Substitutions in a minibinder against SAP18

The target was histone deacetylase complex subunit SAP18, from Protostomia.

Target sequence: MASGALESMIVEEKPEPEKPVDREKTCPLLLRVFCSTGRHHNVMEYSRGNVPANELQIYTWMDATLREITSLVKDVNPEAKRKGTYFDFALVFPDMRNAGYRMREIGTTCSGQKGADDGKTLSQCRFCIGDYMDISITPPKQAMPLRRNRRPY

Starting binder: GLSPKEKEKGKKKLIKELKKLGKKLKEVSPDPKEAEKVFNKLIKLVENNKIEEAKELLEKMYNKAAPDKELHIVIQEMFELIRFIRLLLQAN

Modelled complex:
């Protein structure tokens, strides 16, 4: 937290070039999110007028962080609430070279742990209205040790 | 790279899709006459390759539509088409 920002107004650091969103004066945007367990959807599932099933619709702002989005996803996805669950974020957007769309990974968060990508904002990820967000959700494996095979001993 | 002829053909196809979205915009809008007026302005901008101005108009439409999810989805699909047209015009 370089600026020492508590919701306090005393944030006198040098203002960064890309910045702050006044959420009280800015209309929120509709973020369309598609989650899948253990993998991203195939980019071929995205086409004009077609998207993967089970769309999650989130209203937010360009200064929303990946941590903030993680919290919103956990609110509506019980599987995602377990500590140690990883969220791999990608944006899906138009690209003339592939099947009309390209997927670009933008960061990873983990429930119950701080991570380097937690503070990445949609703006920093170059999100544009019309992009889709694809999240690969990987729950923590298990109640038992990783050596579940009969035995390596 | 695409030839100028291929770019024009692709642009016409994308504009046809945009017109289908324009029809949907009127169907879901609480004010179909205003929606038609704004859409006609958008089409003129796109036909004249004024893609940044078209994007700015879509942003105004988007903000005015909040929090109408159905309108937002239609407008977001228009943003997608505008981005495809921009990419097409910039192809080498």
């Amino acid at each position: 937290m370089a600026s020492g920002a508590l919701e306090s107004m005393i944030v006198e650091e040098k203002p960064e070039p890309e910045k702050p969103v006044d959420r009280e004066k800015t209309c929120p945007l509709l973020l369309r999110v598609f989650c899948s367990t253990g993998r991203h959807h195939n980019v071929m599932e995205y086409s004009r007028g077609n998207v993967p099933a089970n769309e999650l619709q989130i209203y937010t702002w360009m200064d929303a962080t990946l941590r903030e989005i993680t919290s919103l996803v956990k609110d509506v996805n019980p599987e995602a609430k377990r500590k140690g669950t990883y969220f791999d974020f990608a944006l899906v957007f138009p690209d003339m070279r592939n099947a009309g769309y390209r997927m670009r990974e933008i960061g990873t968060t983990c429930s119950g742990q701080k991570g380097a990508d937690d503070g990445k904002t949609l703006s920093q990820c170059r999100f544009c209205i019309g992009d889709y967000m694809d999240i690969s959700i990987t729950p923590p494996k298990q109640a038992m040790p990783l050596r579940r095979n009969r035995r390596p001993y | 790279g695409l030839s100028p002829k291929e770019k024009e053909k692709g642009k016409k196809k994308l504009i046809k899709e945009l017109k289908k979205l324009g029809k949907k915009l009127k169907e879901v809008s609480p004010d179909p006459k205003e929606a038609e007026k704004v859409f006609n302005k958008l089409i003129k901008l796109v036909e004249n390759n004024k893609i940044e101005e078209a994007k700015e108009l879509l942003e105004k439409m988007y903000n005015k539509a909040a929090p109408d999810k159905e309108l937002h989805i239609v407008i977001q699909e228009m943003f997608e088409l505008i981005r495809f047209i921009r990419l097409l015009l910039q192809a080498n």

Nothing here was measured; every structure and every effect on binding is a computed prediction.

1. Think of E17W+I73R+E77Y as a large downgrade to predicted binding. In the starting design, E17 on helix 1 formed a salt bridge with the target's R48, while I73 and E77 on helix 4 only grazed the target. The variant could not be placed reliably. Tryptophan gave up the charge pairing and arginine may have been repelled by the target's R32, but neither effect was isolated.

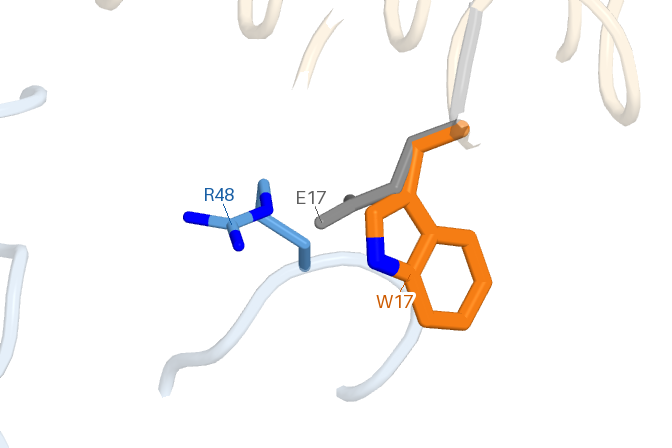
E17W near the target's R48, overlaid on the earlier pose, with the old side chain gray, the new one orange and target residues blue. Only one of the repeated predictions is pictured each time, with dashes for its possible hydrogen bonds; some don't hold up in repeat predictions, and the text doesn't count them.

2. If I had to sum up the prediction for L14V+K69Q+E80D, it would be much worse. On helix 4, K69 had rested against the target's Y59 and E80 had hydrogen-bonded to its Y101 and Y132; L14 was peripheral. No dependable binding mode emerged. Aspartate, a methylene shorter than glutamate, may have fallen short of those tyrosines, though the other substitutions could have contributed.

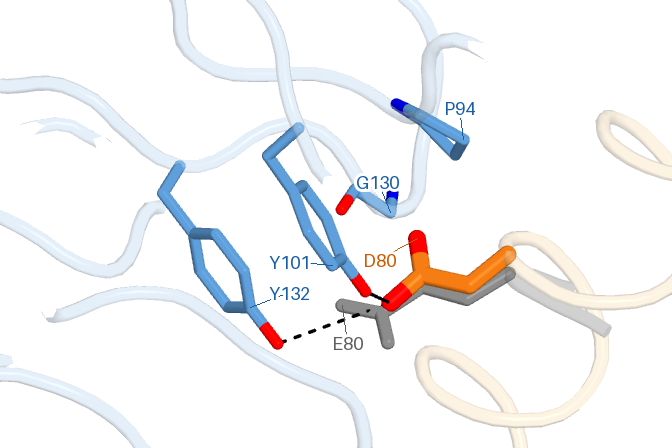
E80D with the target's P94, Y101, G130 and Y132.

3. Looking at V38N+P67M, the predicted verdict was favorable. P67, in the loop before helix 4, had only brushed the target's Y59, whereas methionine lay against both P28 and Y59. Its long, flexible side chain suited those rings and probably explained the gain, although V38N, away from the interface on helix 2, was not tested separately. This variant became the baseline.

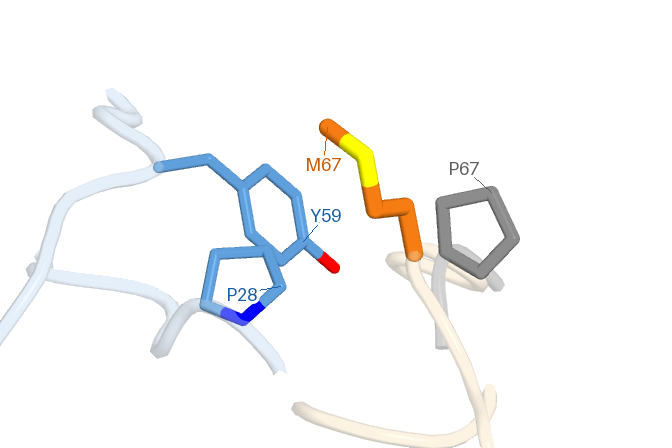
P67M with the target's P28 and Y59.

4. With K69A+A91M, modelled binding worsened sharply. K69 had leaned on the target's Y59 and hydrogen-bonded to it through the binder backbone; alanine kept neither contact. Position 91, near the C terminus, made no lasting contact before or after. The binder shifted, gaining contacts through E59 and A66 but pulling E17 from the target's R48 and Y62 from its L29 and L30. Which substitution drove the shift was unclear.

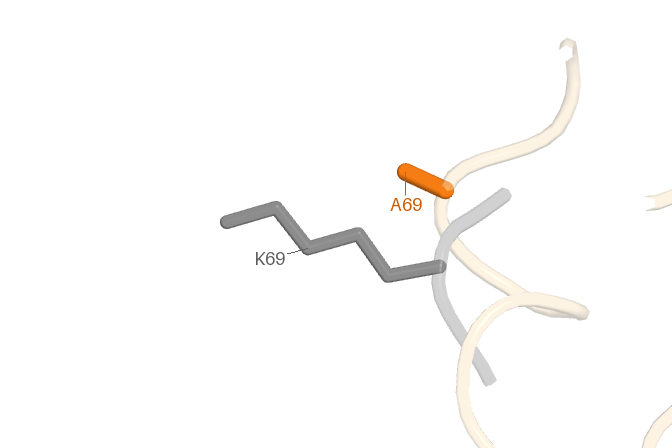
K69A, with the old binder overlaid on the new pose and no target residue close enough to draw.

5. K69M+H72V amounted to a major downgrade in predicted binding. Both positions had engaged the target's Y59, with H72 on helix 4 hydrogen-bonding to it and also touching L30. The variant had no reliable pose. Valine lacks histidine's reach and its hydrogen-bonding ring, a plausible cause, though K69M could not be cleared.

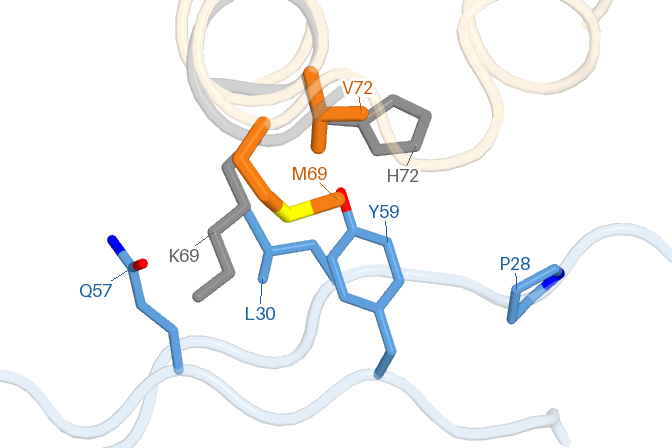
K69M+H72V overlaid on the earlier pose, with the target's P28, L30, Q57 and Y59.

6. In short, N63Q+H72Y+F79K was predicted to be far worse. N63 on helix 3 had touched the target's C27, H72 its L30 and Y59, and F79 on helix 4 its I129. Again the binder could not be positioned with confidence. Tyrosine may have crowded the histidine's site, and lysine would have brought a charge against a hydrophobic side chain.

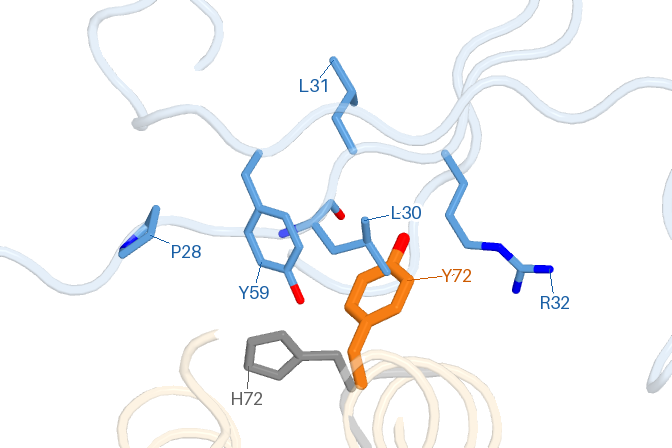
H72Y overlaid on the earlier pose, with the target's P28, L30, R32 and Y59.

7. For K69A+E80Q+I82V, the computed verdict was favorable. Q80 kept glutamate's hydrogen bonds to the target's Y101 and Y132, added one to the G130 backbone, and fitted against P94, Y101 and G130. An amide can donate as well as accept hydrogen bonds, making E80Q the likeliest, though unproven, source of the gain. A69 retained the backbone bond to the target's Y59, so alanine was tolerable here despite variant 4. Position 82 stayed off the interface. Elsewhere, I73 gained contact with the target's R32 and L88 with M96, while L87 left D95. This became the baseline.

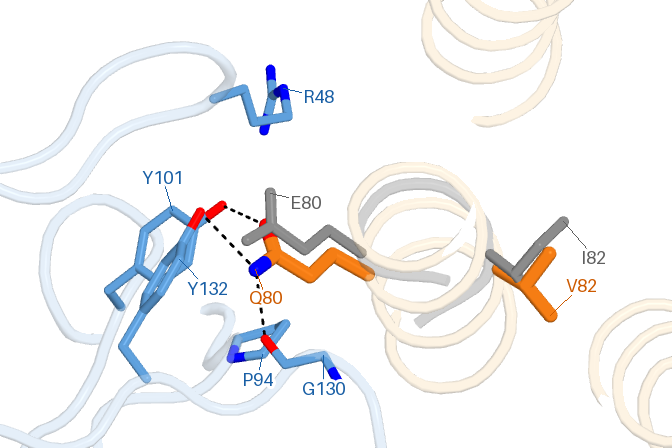
E80Q+I82V with the target's R48, P94, Y101, G130 and Y132.

8. Under E17A+M67R+Q80L, predicted binding worsened. Leucine touched the same target residues as Q80 but could not form its hydrogen bonds. Alanine gave up the salt bridge to the target's R48, and the binder's F84 also lost touch with that arginine. R67 kept methionine's contacts and added a backbone bond to the target's Y59, apparently too little to offset the polar losses.

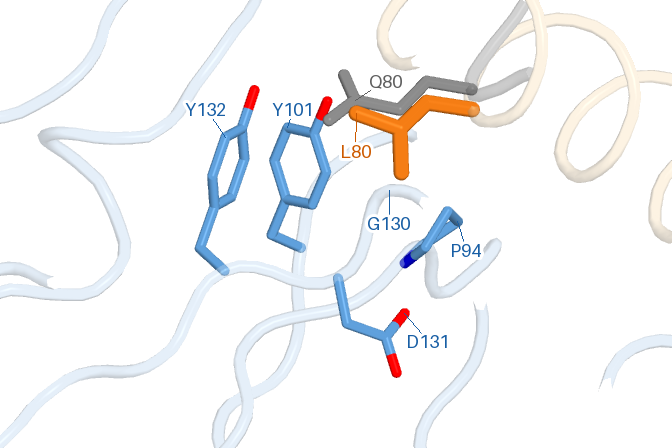
Q80L with the target's P94, Y101, G130, D131 and Y132.

9. Think of L14E+M67S+Q80K as a downgrade to modelled binding. E14 and E77 gained salt bridges to the target's R48 and R32, respectively, and K80 preserved glutamine's hydrogen bonds. However, K80 no longer nestled against the tyrosines, and serine lost the target's P28 and scarcely reached Y59. The binder's R83 and F84 also came off the target's P94. Lost packing seemed to outweigh the new charge pairs.

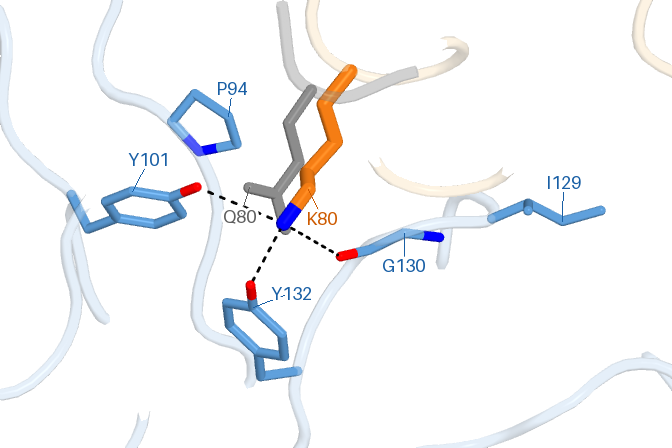
Q80K with the target's P94, Y101, I129, G130 and Y132.

10. If I had to sum up the prediction for K12Q+F79M in a word, it would be neutral. Position 12 on helix 1 had no persistent target contact in either form. Methionine covered the target's I129 as phenylalanine had, suggesting that this spot needed hydrophobic bulk more than a ring. The baseline was retained.

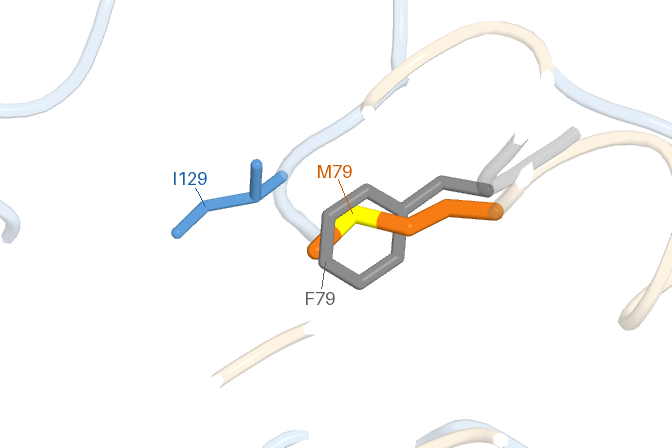
F79M with the target's I129.

11. Looking at E34K+E70N+L87G, the predicted verdict was strongly unfavorable. Neither glutamate had made lasting target contact, but L87, late in helix 4, had covered the target's P94 and M96. No trustworthy pose was found. Glycine removed that nonpolar surface and tends to destabilize helices, making it the main suspect, although the other substitutions could have affected the fold.

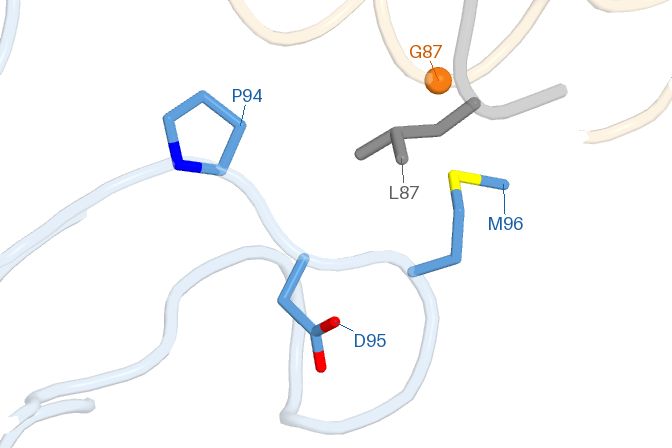
L87G overlaid on the earlier pose, with the target's P94, D95 and M96.

12. With L81I+R83H+F84H, all on helix 4, computed binding worsened. H83 kept the target's P94 but lost arginine's contact with F93 and its salt bridge to D131, as might be expected of a shorter, mostly uncharged side chain. H84 gained a hydrogen bond to the target's R48 and touched M96, but abandoned G100 and Y101. I81 made firmer contact with the target's R48, while L87 lost P94. The exchange probably left this patch less well covered.

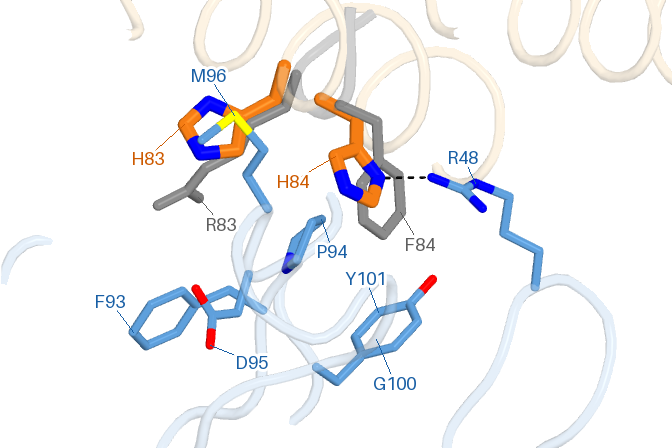
R83H+F84H with the target's R48, F93, P94, M96, G100 and Y101.

13. L14F+F79M came out as a neutral change for predicted binding. Phenylalanine at 14 only skimmed the target's R48, as leucine had, and M79 again held I129. The binder's L88 lost the target's M96 at little apparent cost. The baseline stood.

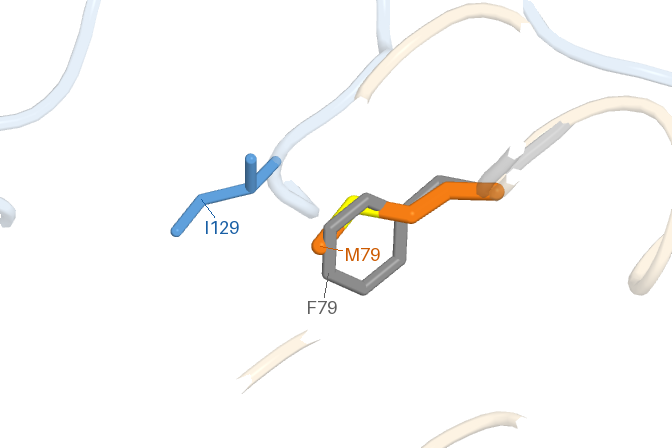
F79M beside the target's I129.

14. The short summary for E77D+F79N was much worse predicted binding. The binder adopted a different pose, in which D77, previously a marginal position, paired with the target's R48. N79 traded phenylalanine's hydrophobic contact with the target's I129 for hydrogen bonds to that residue's backbone and to D131, also touching P94 and G130. These new bonds belonged to a poorer arrangement, perhaps reached because asparagine could not cover the isoleucine.

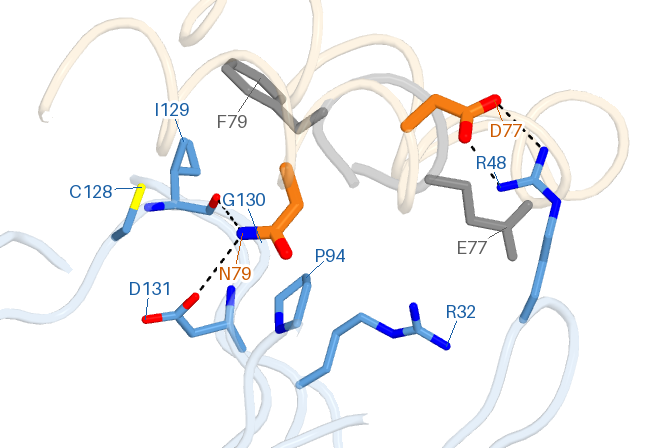
E77D+F79N with the target's R32, R48, P94, I129, G130 and D131.

15. For E17M+R83K, the modelled verdict was unfavorable. Methionine lost hold of the target's R48. Lysine kept the positive charge and the contact with the target's P94, yet lost F93 and the D131 salt bridge, suggesting that arginine's reach and flat guanidinium mattered. L87 regained the target's D95. Either broken salt bridge could have explained the decline.

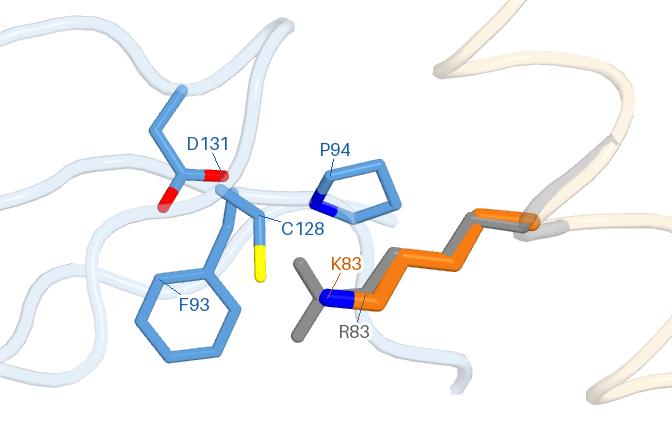
R83K with the target's F93, P94, C128 and D131.

16. With Y62H+N63D+Q80L, predicted binding worsened. On helix 3, H62 still touched the target's L29 and I129 but lost tyrosine's hydrogen bond to the L30 backbone, and D63 drew away from C27. Leucine again forfeited Q80's hydrogen bonds. M67 gained a backbone bond to the target's Y59, but H72 lost its own bond there, and Q76 and L88 each lost some contact. The cost was probably shared.

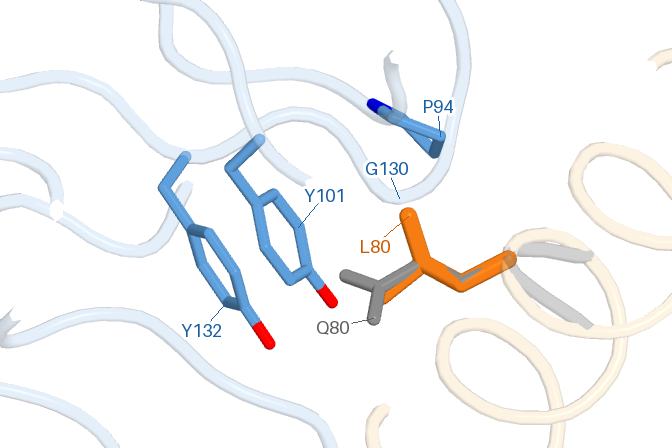
Q80L with the target's P94, Y101, G130 and Y132, the old binder overlaid on the new pose.

The best design was variant 7, carrying V38N+P67M+K69A+E80Q+I82V. It was predicted to bind far better than the start, with a confidently modelled interface.

Final binder: GLSPKEKEKGKKKLIKELKKLGKKLKEVSPDPKEAEKNFNKLIKLVENNKIEEAKELLEKMYNKAAMDAELHIVIQEMFQLVRFIRLLLQAN

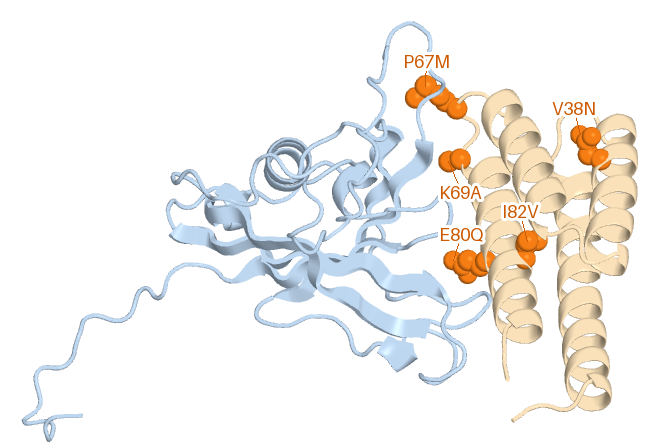
The final complex, with the target pale blue, the binder pale orange and side chains that differ from the start as orange spheres.

The predictions favored an interface carried by the binder's helix 4, supported by helix 3, the intervening loop and E17. Because substitutions came in groups, the individual preferences remain inferences. Polar positions favored side chains with the right reach: glutamine at 80 for the target's Y101, Y132 and G130 backbone, arginine at 83 for D131, glutamate at 17 for R48, histidine at 72 for Y59, and tyrosine at 62 for the L30 backbone. Around them, the predictions favored hydrophobic cover: methionine at 67 on the target's P28 and Y59, phenylalanine or methionine at 79 on I129, and F84 and L87 around P94. Position 69 bonded through its backbone and could be alanine.

The predictions disfavored variants that removed those hydrogen bonds or salt bridges, put polar side chains at 79, or stripped bulk from 67 or 87. New polar contacts did not rescue variants that gave up this nonpolar packing.